Reading a minibinder's interface with a Halieaceae oxidoreductase

Let's begin with a tyrosine. It sits on a helix of our target, an oxidoreductase from Halieaceae, in a site it shares with phenylalanines and arginines.

Here is the target sequence, possibly one domain of the enzyme: MTTVTPASGAPVQQRLIRDGAVVADDWLPPAEQTPGEGERRILTLAQWQAAGSPAGAAVQLETDDDPAALLDALPGLALVAVHFEAFTDGRGFSLARRLREAGFTGELRARGSLLPDQAHYLRRCGFNALEFSDPDRLAQARERLAVFSTDYQGAADQPLPLFRRRA

And here is the starting minibinder, 88 residues long: MSSEEKKEKAIREFALMFKNMLEHEVEEAREYFKEKFNPEERKRREREYYNQLLDELLSEFSSLFDELGITPDEKKKLRKLAFELLEQ

The predicted pose of the binder on its target:
């Protein structure tokens, strides 16, 4: 009897929706330890600054962080993540809008304490990536996005805010 | 905590969540209206815009609120609390 053991590689778990599709996550979550050489890990803002603000990094903001610290570096970042300590903390939505208004076109990821019910509004605010560690919540969020994908072109991806478009 | 107390806390939490979700967009609208309209017209347009945004959020969360047993009167309370928070 022959058992097939997968070659060593990335975890098969899928915890990330990006641009409407469930995709593999190439990045490890933030940790207290500095990343090892070659390790693809999301850095906290403090870790990123302490490392000399390197290009190619993935950086996490907390909802009370000031995004000004990374505005000049935005074109070179692999991704920006916003961490929601609680789903009721709406400041993360405002951060997303501010980052897109500043011209960030890369992966903008929402992670932490999120409800699937927020998926549509998260996308409207500029998040193109949603992270859910619970597979049931991931599936619910994807379902919510699929239902609204053709009817809602989110405010962050619209040319003008709604209030300016009304005469 | 009783079921009633838990629901009242959840309503306040959702109102704060709505305020925080809308805060940046509301701030941008206030700046635009301030530059474009007199004070009386600005205030009217701000209130119309808050109502529009809150109606959209209430619609987006309708299924969750139904699952939580939030009644129509409780949704009105939630909306009023969120509106008051936006006006501050």
């Amino acid at each position: 009897m022959t058992t097939v053991t997968p070659a060593s590689g990335a975890p098969v778990q899928q915890r990330l929706i990006r641009d409407g599709a469930v995709v593999a996550d190439d990045w490890l979550p933030p940790a207290e330890q500095t990343p090892g050489e070659g390790e693809r890990r999301i850095l906290t803002l403090a870790q990123w600054q302490a490392a000399g603000s390197p290009a190619g990094a993935a950086v996490q903001l907390e909802t009370d962080d000031d995004p000004a610290a990374l505005l000049d570096a935005l074109p070179g970042l692999a991704l920006v993540a916003v961490h929601f300590e609680a789903f009721t903390d709406g400041r993360g939505f405002s951060l997303a809008r501010r980052l897109r208004e500043a011209g960030f076109t890369g992966e903008l990821r929402a992670r932490g304490s999120l409800l699937p019910d927020q998926a549509h509004y998260l996308r409207r605010c500029g998040f193109n990536a949603l992270e859910f560690s619970d597979p049931d919540r991931l599936a619910q969020a994807r379902e919510r996005l699929a239902v609204f994908s053709t009817d809602y072109q989110g405010a962050a991806d619209q040319p003008l805010p709604l209030f300016r478009r009304r005469a | 905590m009783s079921s009633e107390e838990k629901k009242e806390k959840a309503i306040r939490e959702f109102a704060l969540m709505f305020k925080n979700m809308l805060e940046h967009e509301v701030e941008e609208a206030r700046e635009y209206f301030k530059e474009k309209f007199n004070p009386e017209e600005r205030k009217r347009r701000e209130r119309e815009y808050y109502n529009q945004l809150l109606d959209e959020l209430l619609s987006e969360f309708s299924s969750l609120f139904d699952e939580l047993g939030i009644t129509p009167d409780e949704k009105k309370k939630l909306r009023k609390l969120a509106f008051e928070l936006l006006e501050q």

Every structure and binding outcome here is a computer prediction, and none has been measured.

Two binder helices face the site. The first runs from target Phe87 past Phe93 to Phe163, and the second lies along target Asp117, Arg124 and our tyrosine, Tyr121. Each round edits the working design, meaning the best binder so far, and is judged against it.

We start on the first helix, where binder Met21 rests against target Phe93 and Tyr121, and binder Glu23 has no steady partner. Consider M21H with E23N, which tends to worsen predicted binding. Neither new residue can be placed reliably, so contacts offer no explanation, and we keep the starting design.

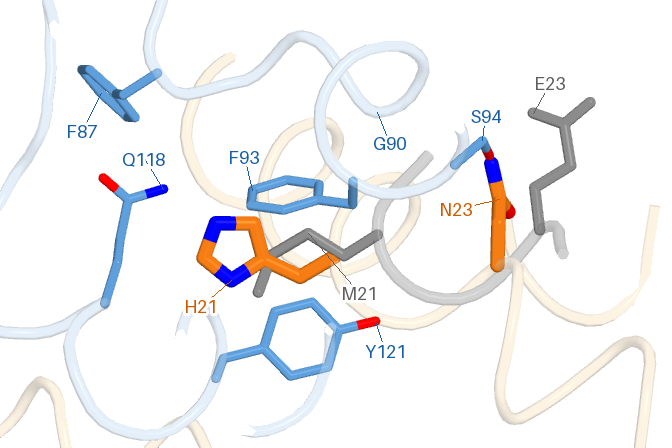
M21H and E23N near target Phe93, Ser94 and Tyr121, with old side chains gray, new ones orange and target residues blue. Here and below, any dashes link polar atoms that lie close in one sampled model; only those that persist from model to model count as bonds in the text.

Now take that methionine alone, with its two aromatic neighbors. M21I is expected to leave binding as is. Isoleucine reaches both rings, suggesting that another greasy side chain can do the job. Methionine stays.

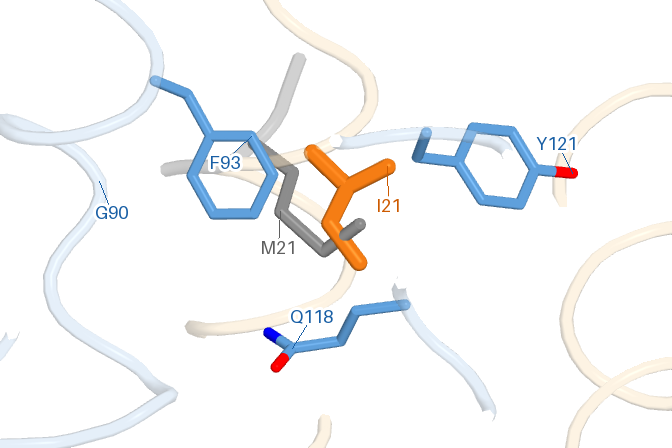
M21I beside target Phe93 and Tyr121.

Next door, binder Leu22 only grazes target Tyr121. With L22V, predicted binding improves greatly. Valine settles against the ring, binder Glu56 gains contact and a hydrogen bond with that tyrosine, and binder Glu28 forms a salt bridge to target Arg97. The shorter side chain probably allows a closer fit. We carry it forward.

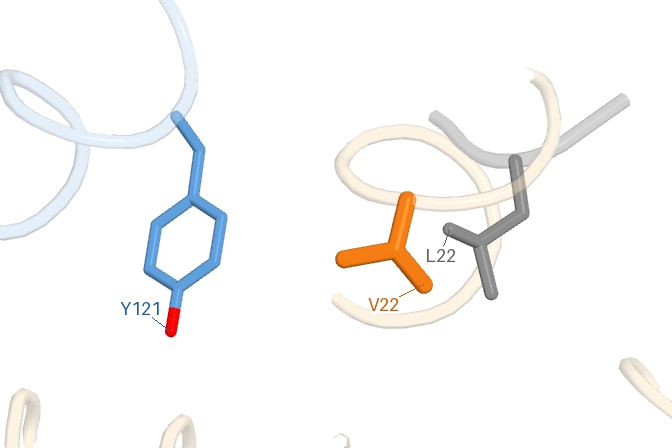
L22V beside target Tyr121.

Further along, Y32M and F33M replace two rings that lean on target Phe163. Computed affinity following these edits turns out much lower. The binder shifts, its Met32 meets target Pro161, and its Met33 finds no steady partner. Flexible chains seem a poor substitute for this aromatic cluster, and we drop both.

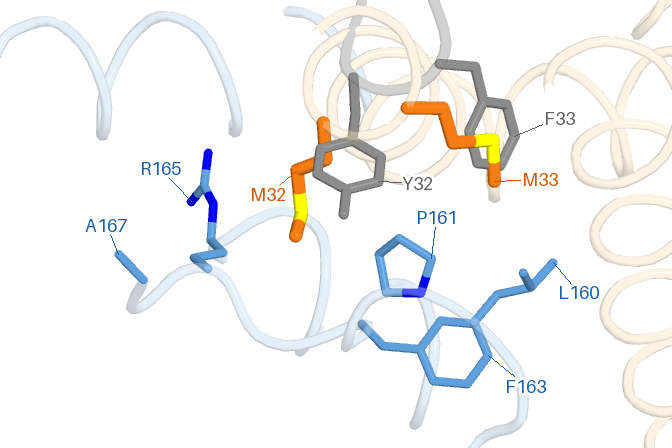
Y32M and F33M near target Pro161 and Phe163.

On the same helix, binder Leu16 brushes target Thr88, binder Asn20 hydrogen-bonds to that threonine's backbone and touches target Gly90, and binder Tyr32 meets target Phe163. Consider L16T, N20Y and Y32W, which together tend to improve predicted binding. The threonine makes no lasting contact, the tyrosine covers Gly90, and the tryptophan spans target Phe163 and Arg164. Larger rings may bury more surface, though we cannot divide the credit. All three join the working design.

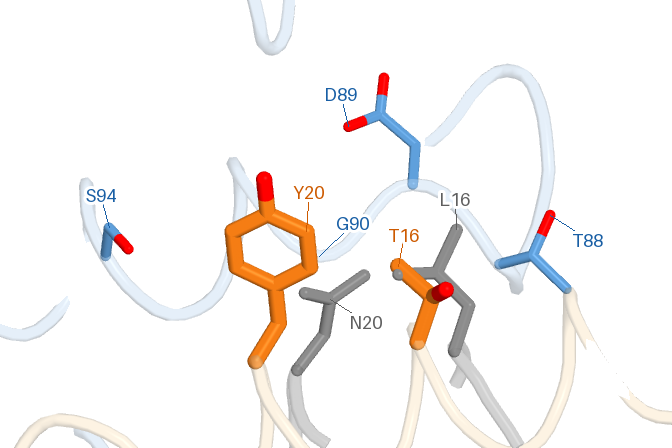
N20Y and L16T near target Thr88 and Gly90.

Over on the second helix, binder Leu57 and Glu60 both touch target Tyr121. The glutamate also meets target Phe148 and holds target Arg144 through a salt bridge and a backbone hydrogen bond. L57I with E60H is expected to improve binding. Isoleucine adds a backbone hydrogen bond with Tyr121, while histidine lies against target His120 and Tyr121 and retains the backbone bond. A better fit around the tyrosine may outweigh the lost salt bridge. We keep both.

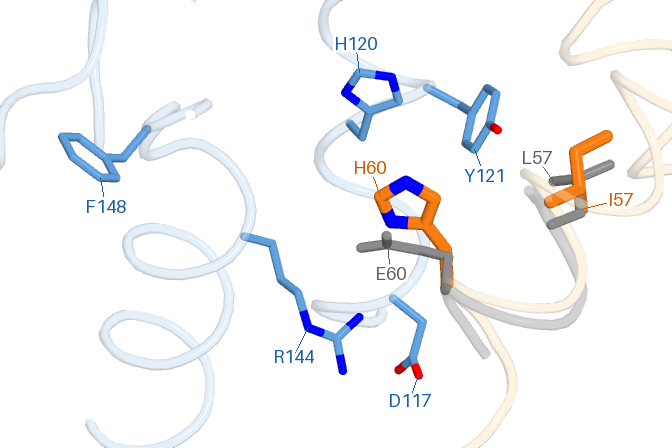
E60H and L57I near target His120, Tyr121 and Arg144.

A turn along, binder Leu64 sits against target Asp117. With L64M, modelled binding holds steady. Methionine reaches target Leu115 and makes a backbone hydrogen bond with Asp117, apparently an even trade, so leucine remains.

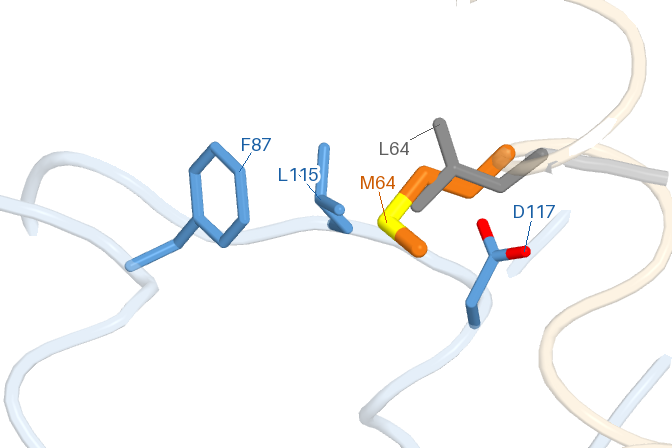
L64M near target Phe87, Leu115 and Asp117.

This round spans both helices with M17Q, F33S and F61H. Binder Met17 touches target Phe87 and Thr88, binder Phe33 touches target Phe163, and binder Phe61 touches target Asp117 and Gln118. Predicted affinity turns out far lower. Glutamine hydrogen-bonds to the backbone of Phe87 and serine still meets Phe163, but histidine hardly reaches Asp117. Making three hydrophobic positions polar probably costs more than the new bond repays. We discard the set.

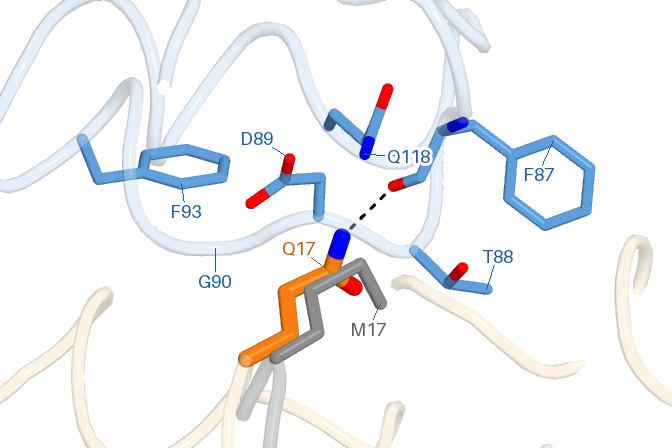
M17Q near target Phe87, Thr88, Gly90 and Phe93.

Return to binder His60, lying against target His120 and Tyr121. Consider H60Y, which tends to worsen computed binding. Tyrosine keeps the same partners, but binder Ile57 loses its backbone hydrogen bond with Tyr121. Perhaps the larger ring crowds its neighbors. Histidine stays.

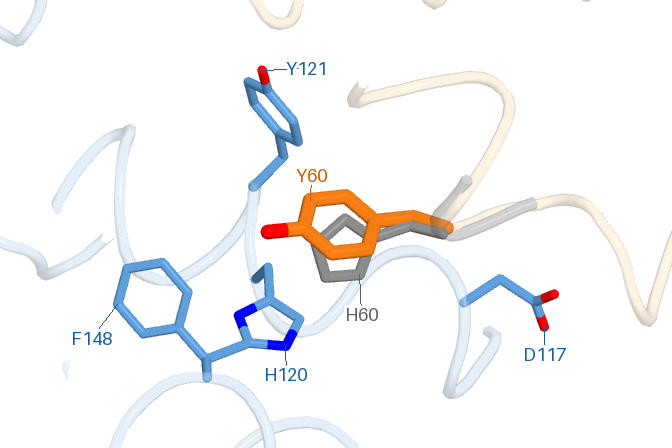
H60Y beside target His120 and Tyr121.

By now binder Glu23 hydrogen-bonds to target Ser94, binder Glu56 bonds to target Tyr121 and Arg124, and binder Ile57 has its backbone bond with Tyr121. With E23Q, E56N and I57L, predicted binding weakens. All those bonds disappear, although leucine still touches the tyrosine. Their loss is the likely cause, but no single edit can be blamed, and none is kept.

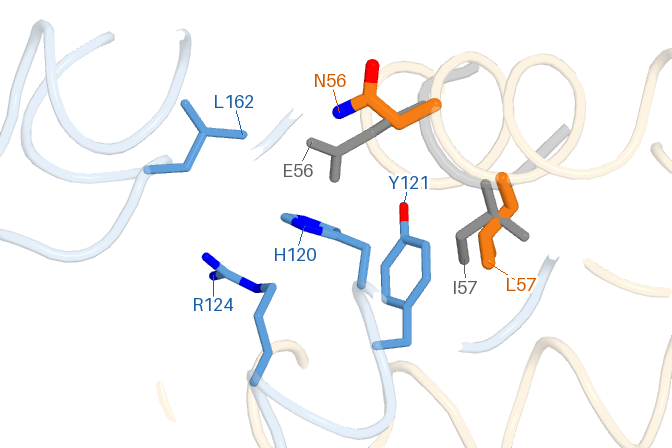
E56N and I57L near target Tyr121 and Arg124.

Further down the second helix, binder Leu68 has no steady contact with the target. Modelled affinity following L68Y turns out higher. The tyrosine only skims target Phe87, which explains little by itself. However, binder Leu64 now meets Phe87 and gains a backbone hydrogen bond with target Asp117, while binder Phe14 reaches target Thr88. The benefit may therefore be indirect. We adopt the edit.

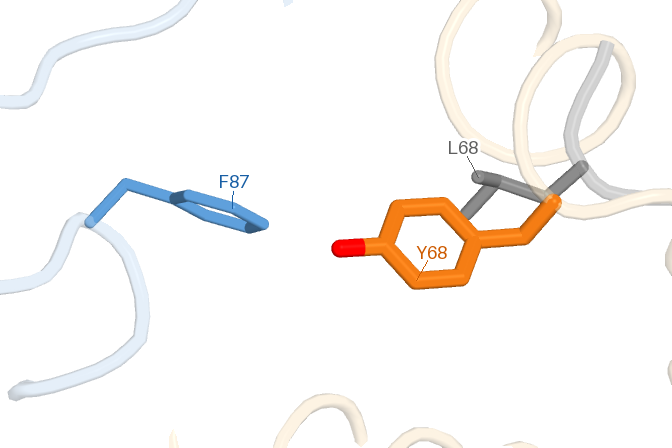
L68Y beside target Phe87.

Binder Met21 still lies against target Phe93 and Tyr121, and binder Leu64 against target Phe87 and Leu115. Consider M21L with L64V, which tends to worsen predicted binding sharply. The new leucine keeps both aromatic partners, but valine loses Phe87 and the backbone bond with target Asp117. Valine may be too short, though leucine's shape at position 21 could also matter. We keep neither.

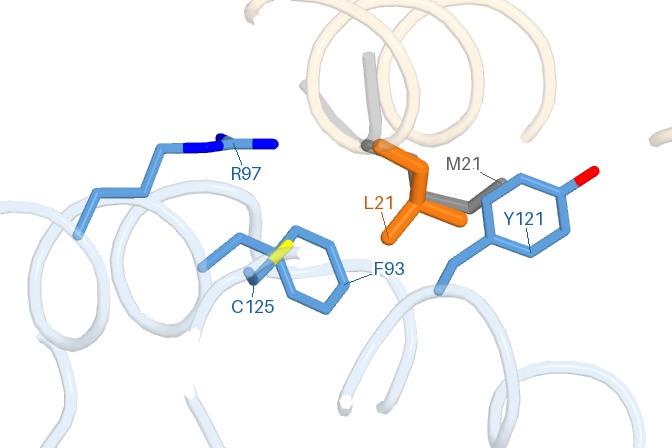
M21L near target Phe93 and Tyr121.

Binder Leu53 lightly touches target Tyr121 and Arg124, the pair that binder Glu56 holds by a hydrogen bond and a salt bridge. L53T with E56D is expected to weaken binding greatly. Neither replacement keeps a steady contact, and binder Val22 comes away from Tyr121. Aspartate has glutamate's charge but is one carbon shorter, so reach may be the issue, along with any cost of the threonine. The working design stands.

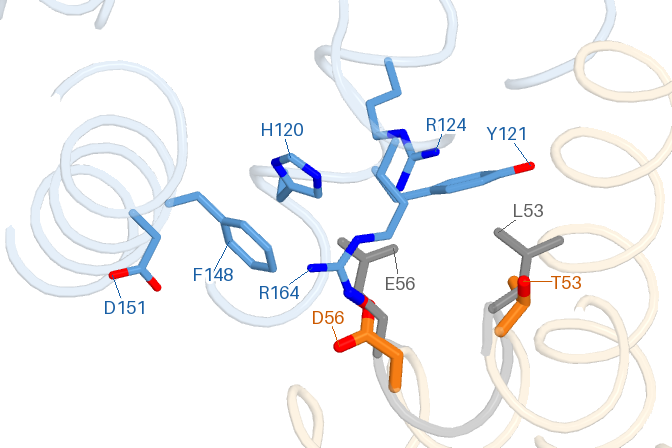
E56D and L53T near target Tyr121 and Arg124.

We revisit binder Leu64, which in this working design touches target Phe87 and Leu115 and has a backbone bond with target Asp117. With L64M, computed binding again holds steady. Methionine reproduces those contacts, which probably explains the tie, and we stay with leucine.

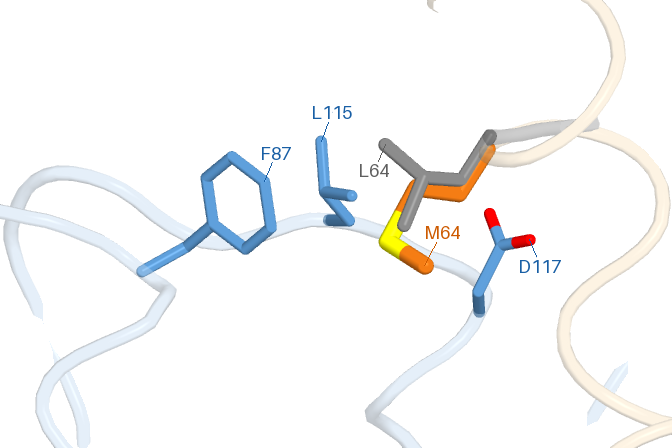
L64M among target Phe87, Leu115 and Asp117.

Now pair that edit with one at binder Phe33, which rests on target Phe163. Consider F33L with L64M, which tends to leave predicted binding alone. Both positions keep their partners, suggesting that position 33 can do without a ring, at least beside tryptophan. Neither edit is carried forward.

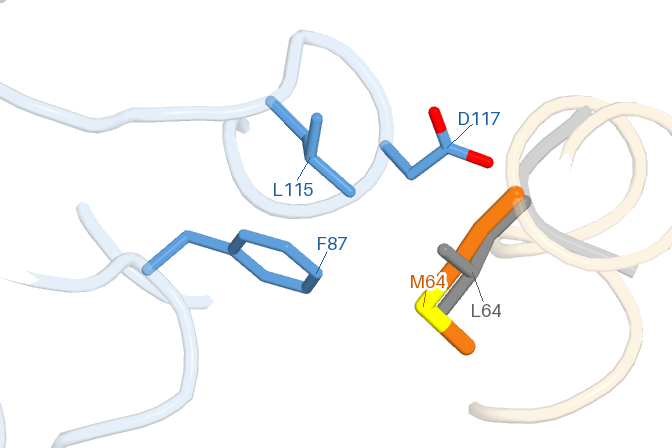
L64M with target Phe87, Leu115 and Asp117.

Our best design therefore carries L16T, N20Y, L22V, Y32W, L57I, E60H and L68Y. Its interface is modelled with confidence, and it is predicted to bind far better than the start.

Here is its sequence: MSSEEKKEKAIREFATMFKYMVEHEVEEAREWFKEKFNPEERKRREREYYNQLLDEILSHFSSLFDEYGITPDEKKKLRKLAFELLEQ

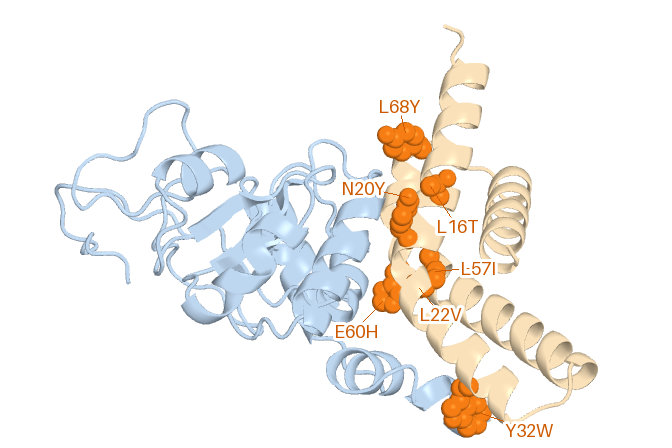
The final complex, with the target pale blue, the binder pale orange and side chains that differ from the start as orange spheres.

So what does this target want? Above all, the predictions favor a close fit around its Tyr121. On the binder, that means a compact valine at 22, a glutamate at 56 long enough to reach target Arg124 as well, and isoleucine at 57 paired with histidine at 60. Methionine or isoleucine serves at 21, against target Phe93 and Tyr121.

On either side, they favor hydrophobic cover. Target Phe163 suits a large ring at binder position 32, with phenylalanine or leucine at 33. The region around target Phe87, Gly90 and Asp117 suits a binder with methionine at 17, tyrosines at 20 and 68, phenylalanine at 61, and leucine or methionine at 64.

The predictions argue against tyrosine at binder position 60. Less certainly, because those edits came in groups, they also argue against shortening 56 or 64, removing both rings at 32 and 33, and making the hydrophobic contacts polar.